# A nanobody against ribosomal protein bS20

The surface this nanobody covers is mostly helical, with a short loop, and mixes nonpolar side chains with polar and charged ones. It belongs to bS20, a protein of the small ribosomal subunit, here from an Acidobacteriota bacterium.

Target sequence: MANIKSAAKKARRDVKARLRNRGSRSSLKTQLKSFDALILSGNRAEALKLLPAIFGLVDRAQKTGLIHKNAANRKKSRLSIKVKKLK

Starting nanobody: QVQLQESGGGLEQPGGSLRLSCATSGVISSIVITGWYRQAPGKQRELVATFSKGGSTSYADFVEGRFTISRDNAKNTVYLQMNGLRPEDTAVYYCHALRVDYRRGAIYSYWGQGTQVTVSS

The two are predicted to dock like this:
Amino acid sequence: MANIKSAAKKARRDVKARLRNRGSRSSLKTQLKSFDALILSGNRAEALKLLPAIFGLVDRAQKTGLIHKNAANRKKSRLSIKVKKLK
Amino acid sequence: QVQLQESGGGLEQPGGSLRLSCATSGVISSIVITGWYRQAPGKQRELVATFSKGGSTSYADFVEGRFTISRDNAKNTVYLQMNGLRPEDTAVYYCHALRVDYRRGAIYSYWGQGTQVTVSS
């Protein structure tokens, strides 16, 4: 029992460390995928309501060096276009 | 954080019915979209149906009126009623939730572990 508990604790720590090591870029990518899922649902009103939050996410990623200014501007432009295309 | 628990999958005959359930728990007050995706072997995960916080629903074209998404607010559970099942509906069905944290300016996507639906040929 004690040896099994020790091994399980170590395995959980190792998983947590790996997730943390990839979290910054994976979190941005994942959140943008989440917004794309909202766009796919076709709900223009909710997409418009959330757009400022998404822009804030992209701006913070630029400020922290996760993405270059040109990439951030391109992402925001493409997102605006996608939302405008909704009915 | 949000936890999603799917249930209701199984084996059915063509033309049969199943009701999938997705119970949500955790920080659920800021969930703006709940929905269902499916993934057949060798295919990309595809959207099936969504239920927005405001009550709007949407469906993929392949649903063709056979599936209905609904929500029981008292149980914090979203359902997918699947009627007229076909062999091509065979897939793992995943519950999905989109949560917005306006204070942090963050959007979170959550996935269940999936429930298998098999429609015999």

Every structure and every effect on binding described here is computed, and none is measured. Each variant is compared with the parent sequence, the best design up to that point. Replacements are always in the binder, which is numbered sequentially rather than by an antibody scheme.

## CDR1 and CDR3

What happens when L98I and I107H are made in CDR3 of the starting nanobody?

Prediction: The variant is a poorer predicted binder. Neither it nor the starting design can be placed reliably on the target, so contacts cannot explain the difference.

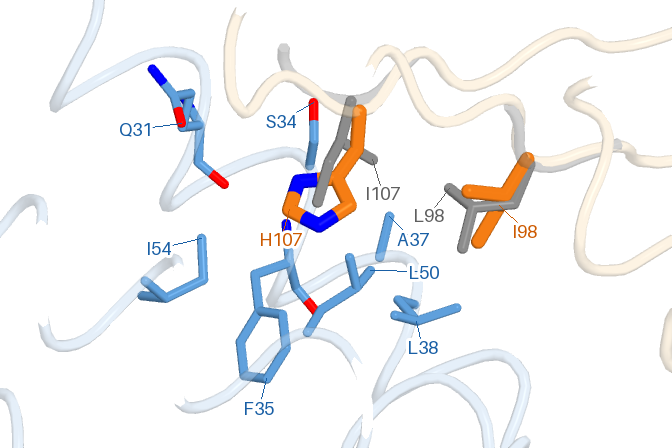
L98I and I107H near target S34, F35 and L38, with the old binder laid onto the new pose, old side chains gray, new ones orange and target residues blue. Throughout, dashed lines are the polar contacts of just the one model drawn; the text goes by what most predictions agree on, which may be fewer bonds.

How does I33T in CDR1 fare together with A106L in CDR3?

Prediction: This is a far better predicted binder and becomes the parent sequence. A defined pose appears, in which T33 hydrogen-bonds to target N43 and L106 rests against target Q31. Threonine supplies a hydroxyl that isoleucine lacks, and leucine reaches farther than alanine. Either or both could be responsible.

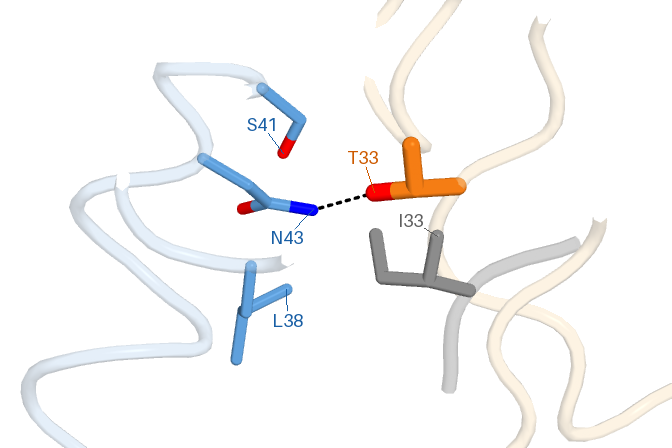
I33T with target L38, S41 and N43.

What follows from V32I and T33R in CDR1?

Prediction: A far poorer predicted binder results, and its placement becomes uncertain. In the parent sequence, V32 touches target E46, while its backbone and T33 both hydrogen-bond to target N43. Larger side chains may crowd this spot.

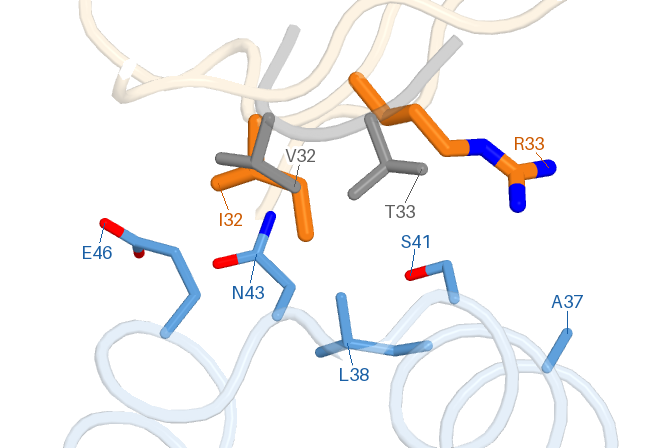
V32I and T33R near target S41, N43 and E46.

## Around target S41 and the helix beyond it

What do T50N in CDR2 and Y102D in CDR3 do?

Prediction: The variant is a comparable predicted binder. N50 still touches target S41 but loses threonine's hydrogen bond to its backbone, while binder T33 and S58 gain bonds to that serine. Y102 hydrogen-bonds to target E46 and lies against target K49, whereas D102 forms a salt bridge with K49 but brings a negative charge near E46. Gains and losses may cancel.

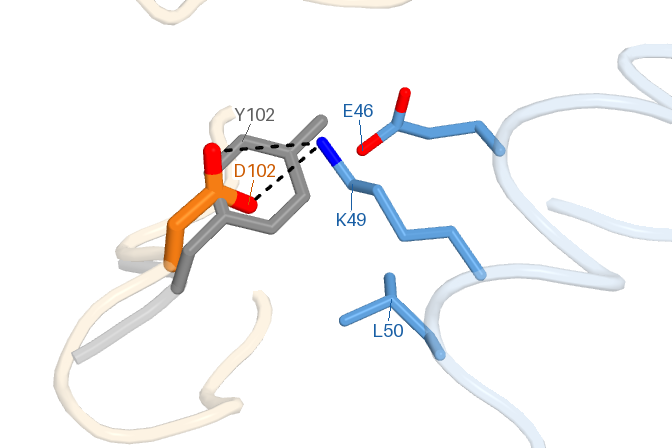
Y102D with target E46, K49 and L50.

How does L98I alone affect CDR3?

Prediction: It leaves the nanobody about as good a predicted binder. Both isomers nestle against target A37 and L38, which suggests that this nonpolar patch accepts either shape.

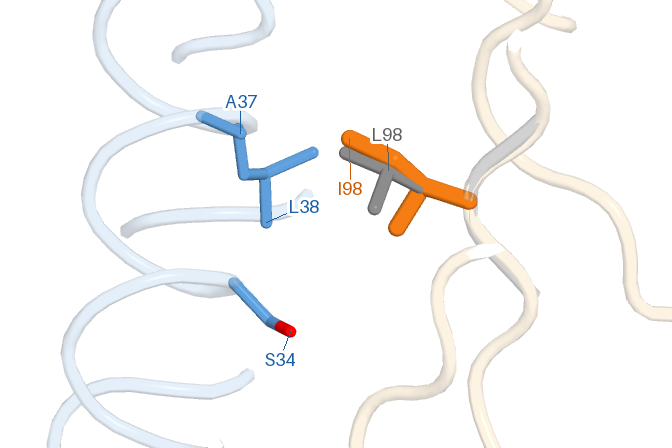
L98I with target S34, A37 and L38.

What comes of combining K53Y in CDR2 with Y102G?

Prediction: The pair gives a far poorer predicted binder. Neither residue at binder position 53 makes lasting contact, and G102 gives up tyrosine's contacts with target E46 and K49. Losing that side chain is the likelier cause, although glycine may also loosen the loop and K53Y is not tested separately.

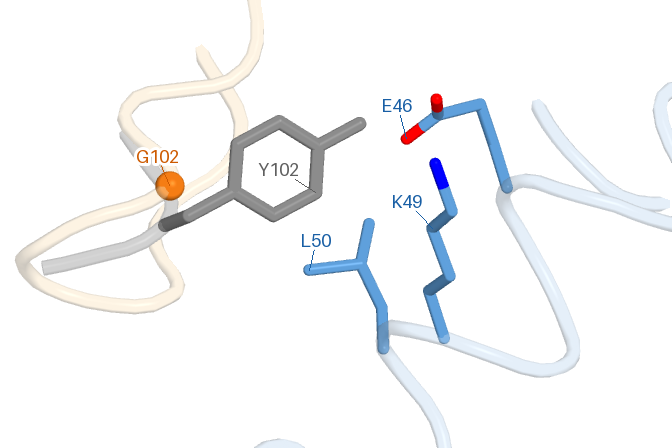
Y102G with target E46, K49 and L50.

What happens with T50E and S52H in CDR2?

Prediction: The variant is a much poorer predicted binder, with no dependable pose. In the parent sequence, T50 hydrogen-bonds to the backbone of target S41, and S52 grazes target N43. A charged glutamate and a bulky histidine may fit badly so close to the target's main chain.

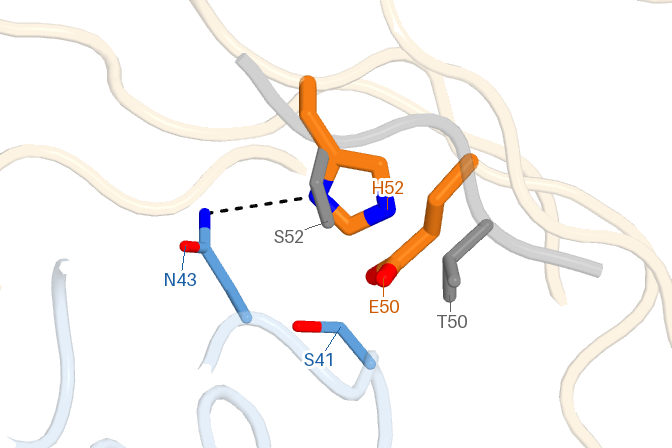
T50E and S52H with target S41 and N43.

How does methionine fare in place of leucine, in L98M?

Prediction: It makes a far poorer predicted binder. M98 keeps the contacts with target A37 and L38 and adds target S34. Elsewhere, however, the backbone of binder V32 loses its bond to target N43, and framework L47 leaves target L40. The longer side chain may shift the whole nanobody.

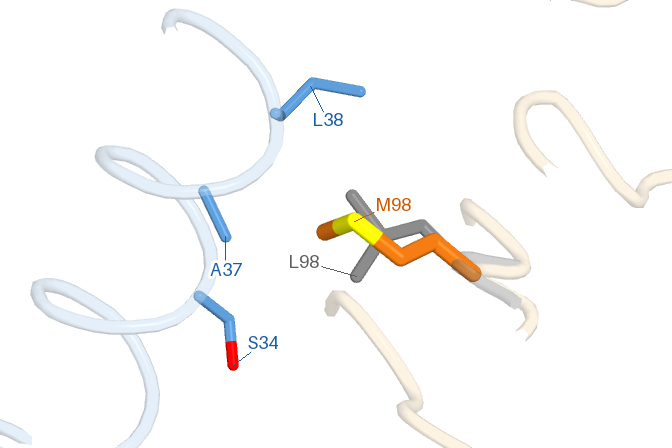
L98M with target S34, A37 and L38.

What is the effect of removing a hydroxyl with Y102F?

Prediction: The result is a similar predicted binder. F102 cannot hydrogen-bond to target E46, but its ring lies against target E46, K49 and L50, so the hydroxyl seems dispensable. The bond from binder V32 to target N43 also disappears, so that loss alone is unlikely to explain L98M.

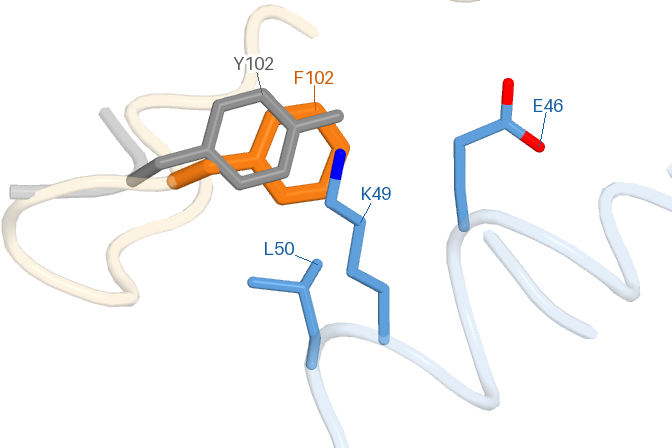
Y102F with target E46, K49 and L50.

What do H96V and G105E do to CDR3?

Prediction: Together they yield a much poorer predicted binder. V96 loses histidine's light touch on target A37. E105 presses against target A53, where glycine only brushes A53 and Q31. Binder T33 gains a bond to target S41, and V32 loses its bond to target N43. These changes offer no clear explanation, though replacing glycine could strain the loop.

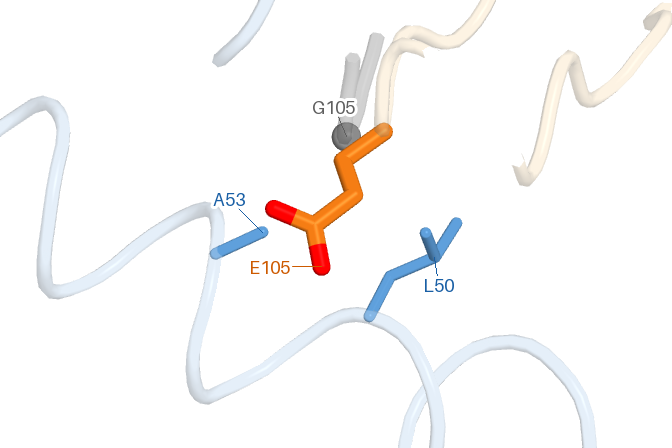
G105E with target L50 and A53.

## The target loop and its neighbors

What does S52N change in CDR2?

Prediction: The variant is a better predicted binder and is carried forward. Where serine only skims target N43, asparagine settles against it and hydrogen-bonds to the backbone of target S41. Binder S58 gains a bond to that backbone too. The longer amide probably reaches main-chain atoms that S52 cannot.

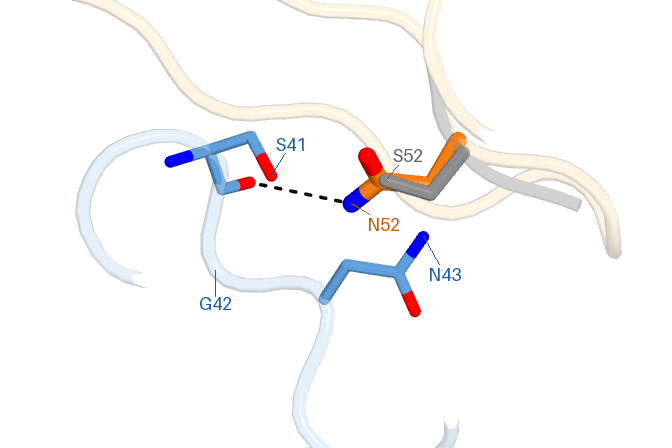
S52N with target S41, G42 and N43.

What happens when T33Y is paired with the reversal N52S?

Prediction: This variant is a far poorer predicted binder. Y33 touches target S41, as threonine does, but lacks the bond to target N43. S52 still contacts N43, yet binder positions 52 and 58 both lose their bonds to the S41 backbone. The reversal presumably surrenders the earlier gain, and the bulky ring may add to the loss.

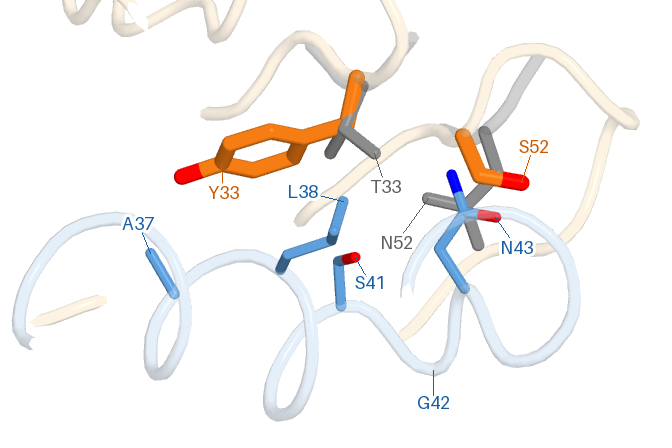
T33Y and N52S near target S41, G42 and N43.

How do S58N in CDR2 and S109Q in CDR3 fare?

Prediction: They produce a better predicted binder, the new parent sequence. N58 hydrogen-bonds to the backbone of target L40 rather than S41, while resting on S41. Q109 lies against target S34 and hydrogen-bonds to it, where serine makes only glancing contact. Both amides have more reach than serine, but their contributions cannot be separated.

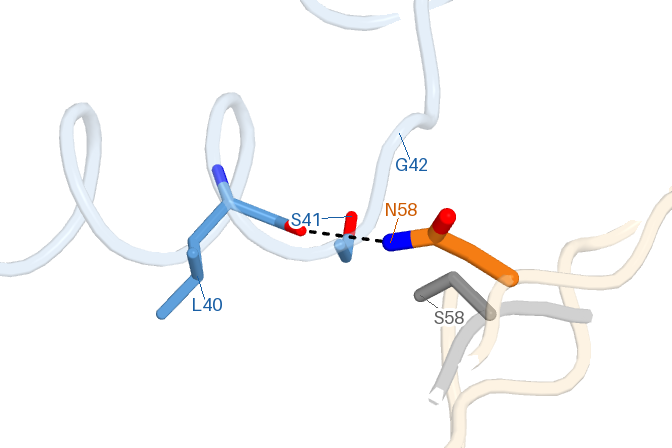
S58N with target L40, S41 and G42.

## CDR3 and CDR2 along the target helix

What follows from L98D with I107V in CDR3?

Prediction: A far poorer predicted binder emerges. D98 keeps target L38 and hydrogen-bonds to target S41, but loses target A37. V107 keeps target S34 and F35, trades target L50 for L38, and loses the backbone bond to target Q31. Binder L47 loses target L40, and N52 and N58 lose their bonds to the target backbone. A charge on the nonpolar patch may unsettle the interface, though valine could share the blame.

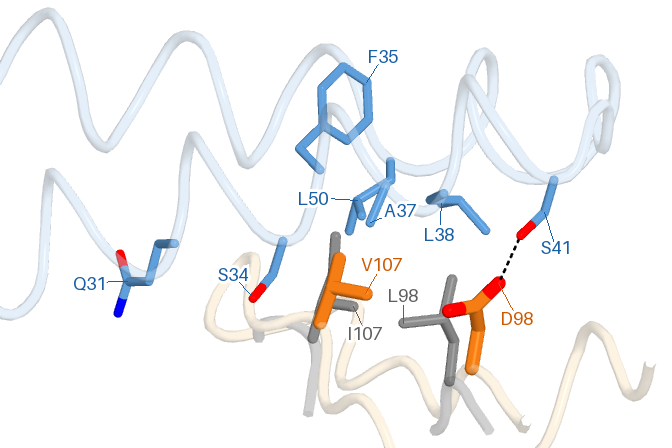
L98D and I107V near target F35, A37, L38 and L50.

What does R104G do in CDR3?

Prediction: The variant is neither a better nor a poorer predicted binder. Neither residue makes sustained contact with the target, which probably explains the tolerance.

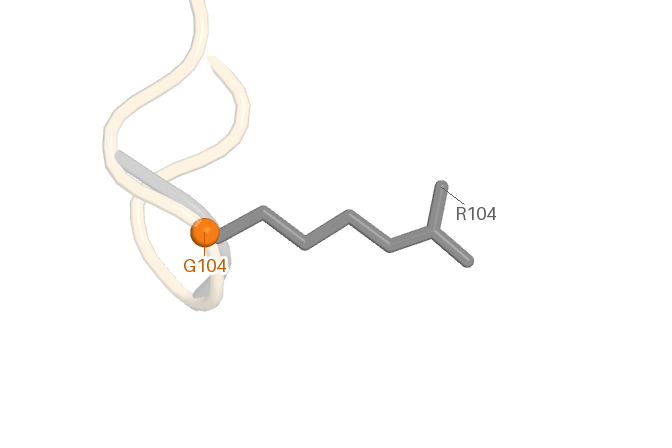
R104G, with no target residue near enough to be drawn.

How does L98I behave in the current parent sequence?

Prediction: Again it gives a roughly equivalent predicted binder. Isoleucine preserves leucine's contacts with target A37 and L38, and leucine stays.

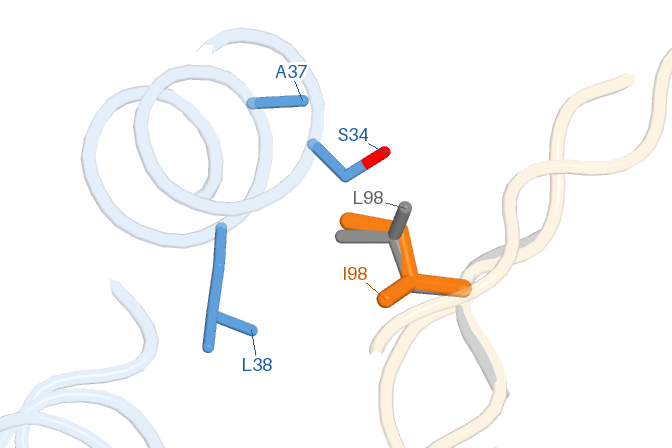
L98I beside target S34, A37 and L38.

What is the effect of N58D together with I107V?

Prediction: The nanobody becomes a poorer predicted binder. D58 loses the bond to the target L40 backbone and only skirts target L40, S41 and G42, plausibly because aspartate cannot donate a hydrogen bond to a carbonyl. The shorter V107 keeps target Q31 and S34 but loses F35 and L50. Either loss could matter.

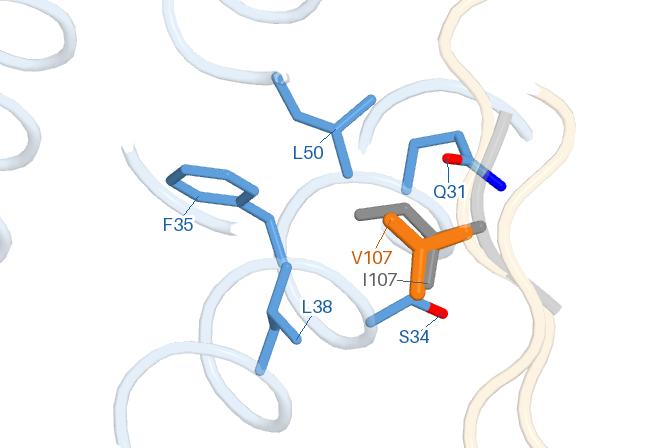
I107V with target Q31, S34, F35, L38 and L50.

## The whole interface

The best design carries I33T, S52N, S58N, A106L and S109Q. It is a far better predicted binder than the starting nanobody, with a confidently modelled interface.

Final sequence: QVQLQESGGGLEQPGGSLRLSCATSGVISSIVTTGWYRQAPGKQRELVATFNKGGSTNYADFVEGRFTISRDNAKNTVYLQMNGLRPEDTAVYYCHALRVDYRRGLIYQYWGQGTQVTVSS

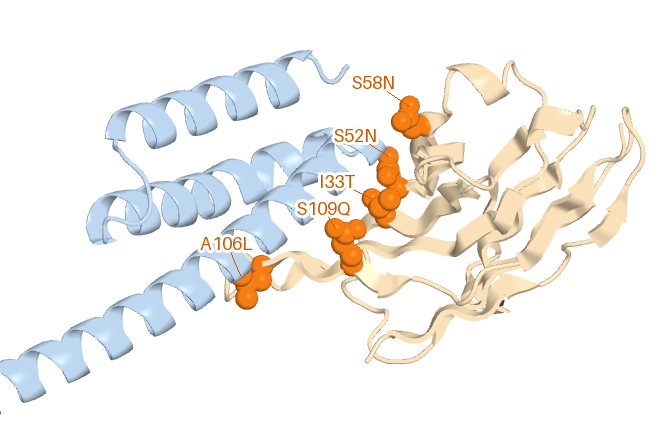
The final complex, with the target pale blue, the binder pale orange and side chains that differ from the start as orange spheres.

Around target L40 to N43, the predictions favor compact, neutral hydrogen-bonding side chains: binder T33, T50, N52 and N58, with V32 bonding through its backbone. Framework Y37 and L47 cover target L40.

On the helices, they favor leucine or isoleucine at binder position 98 against target A37 and L38, and I107 against target S34, F35 and L50. Binder L106 meets target Q31, Q109 bonds to target S34, and V100 touches target L50. Position 102 accepts tyrosine or phenylalanine beside target E46 and K49, and aspartate in the one pairing tried.

The clearest thing to avoid is methionine at binder position 98. Judging from paired replacements, the predictions also disfavor bulky residues at 33 and 52, acidic ones at 50, 58, 98 and 105, glycine at 102 and valine at 107.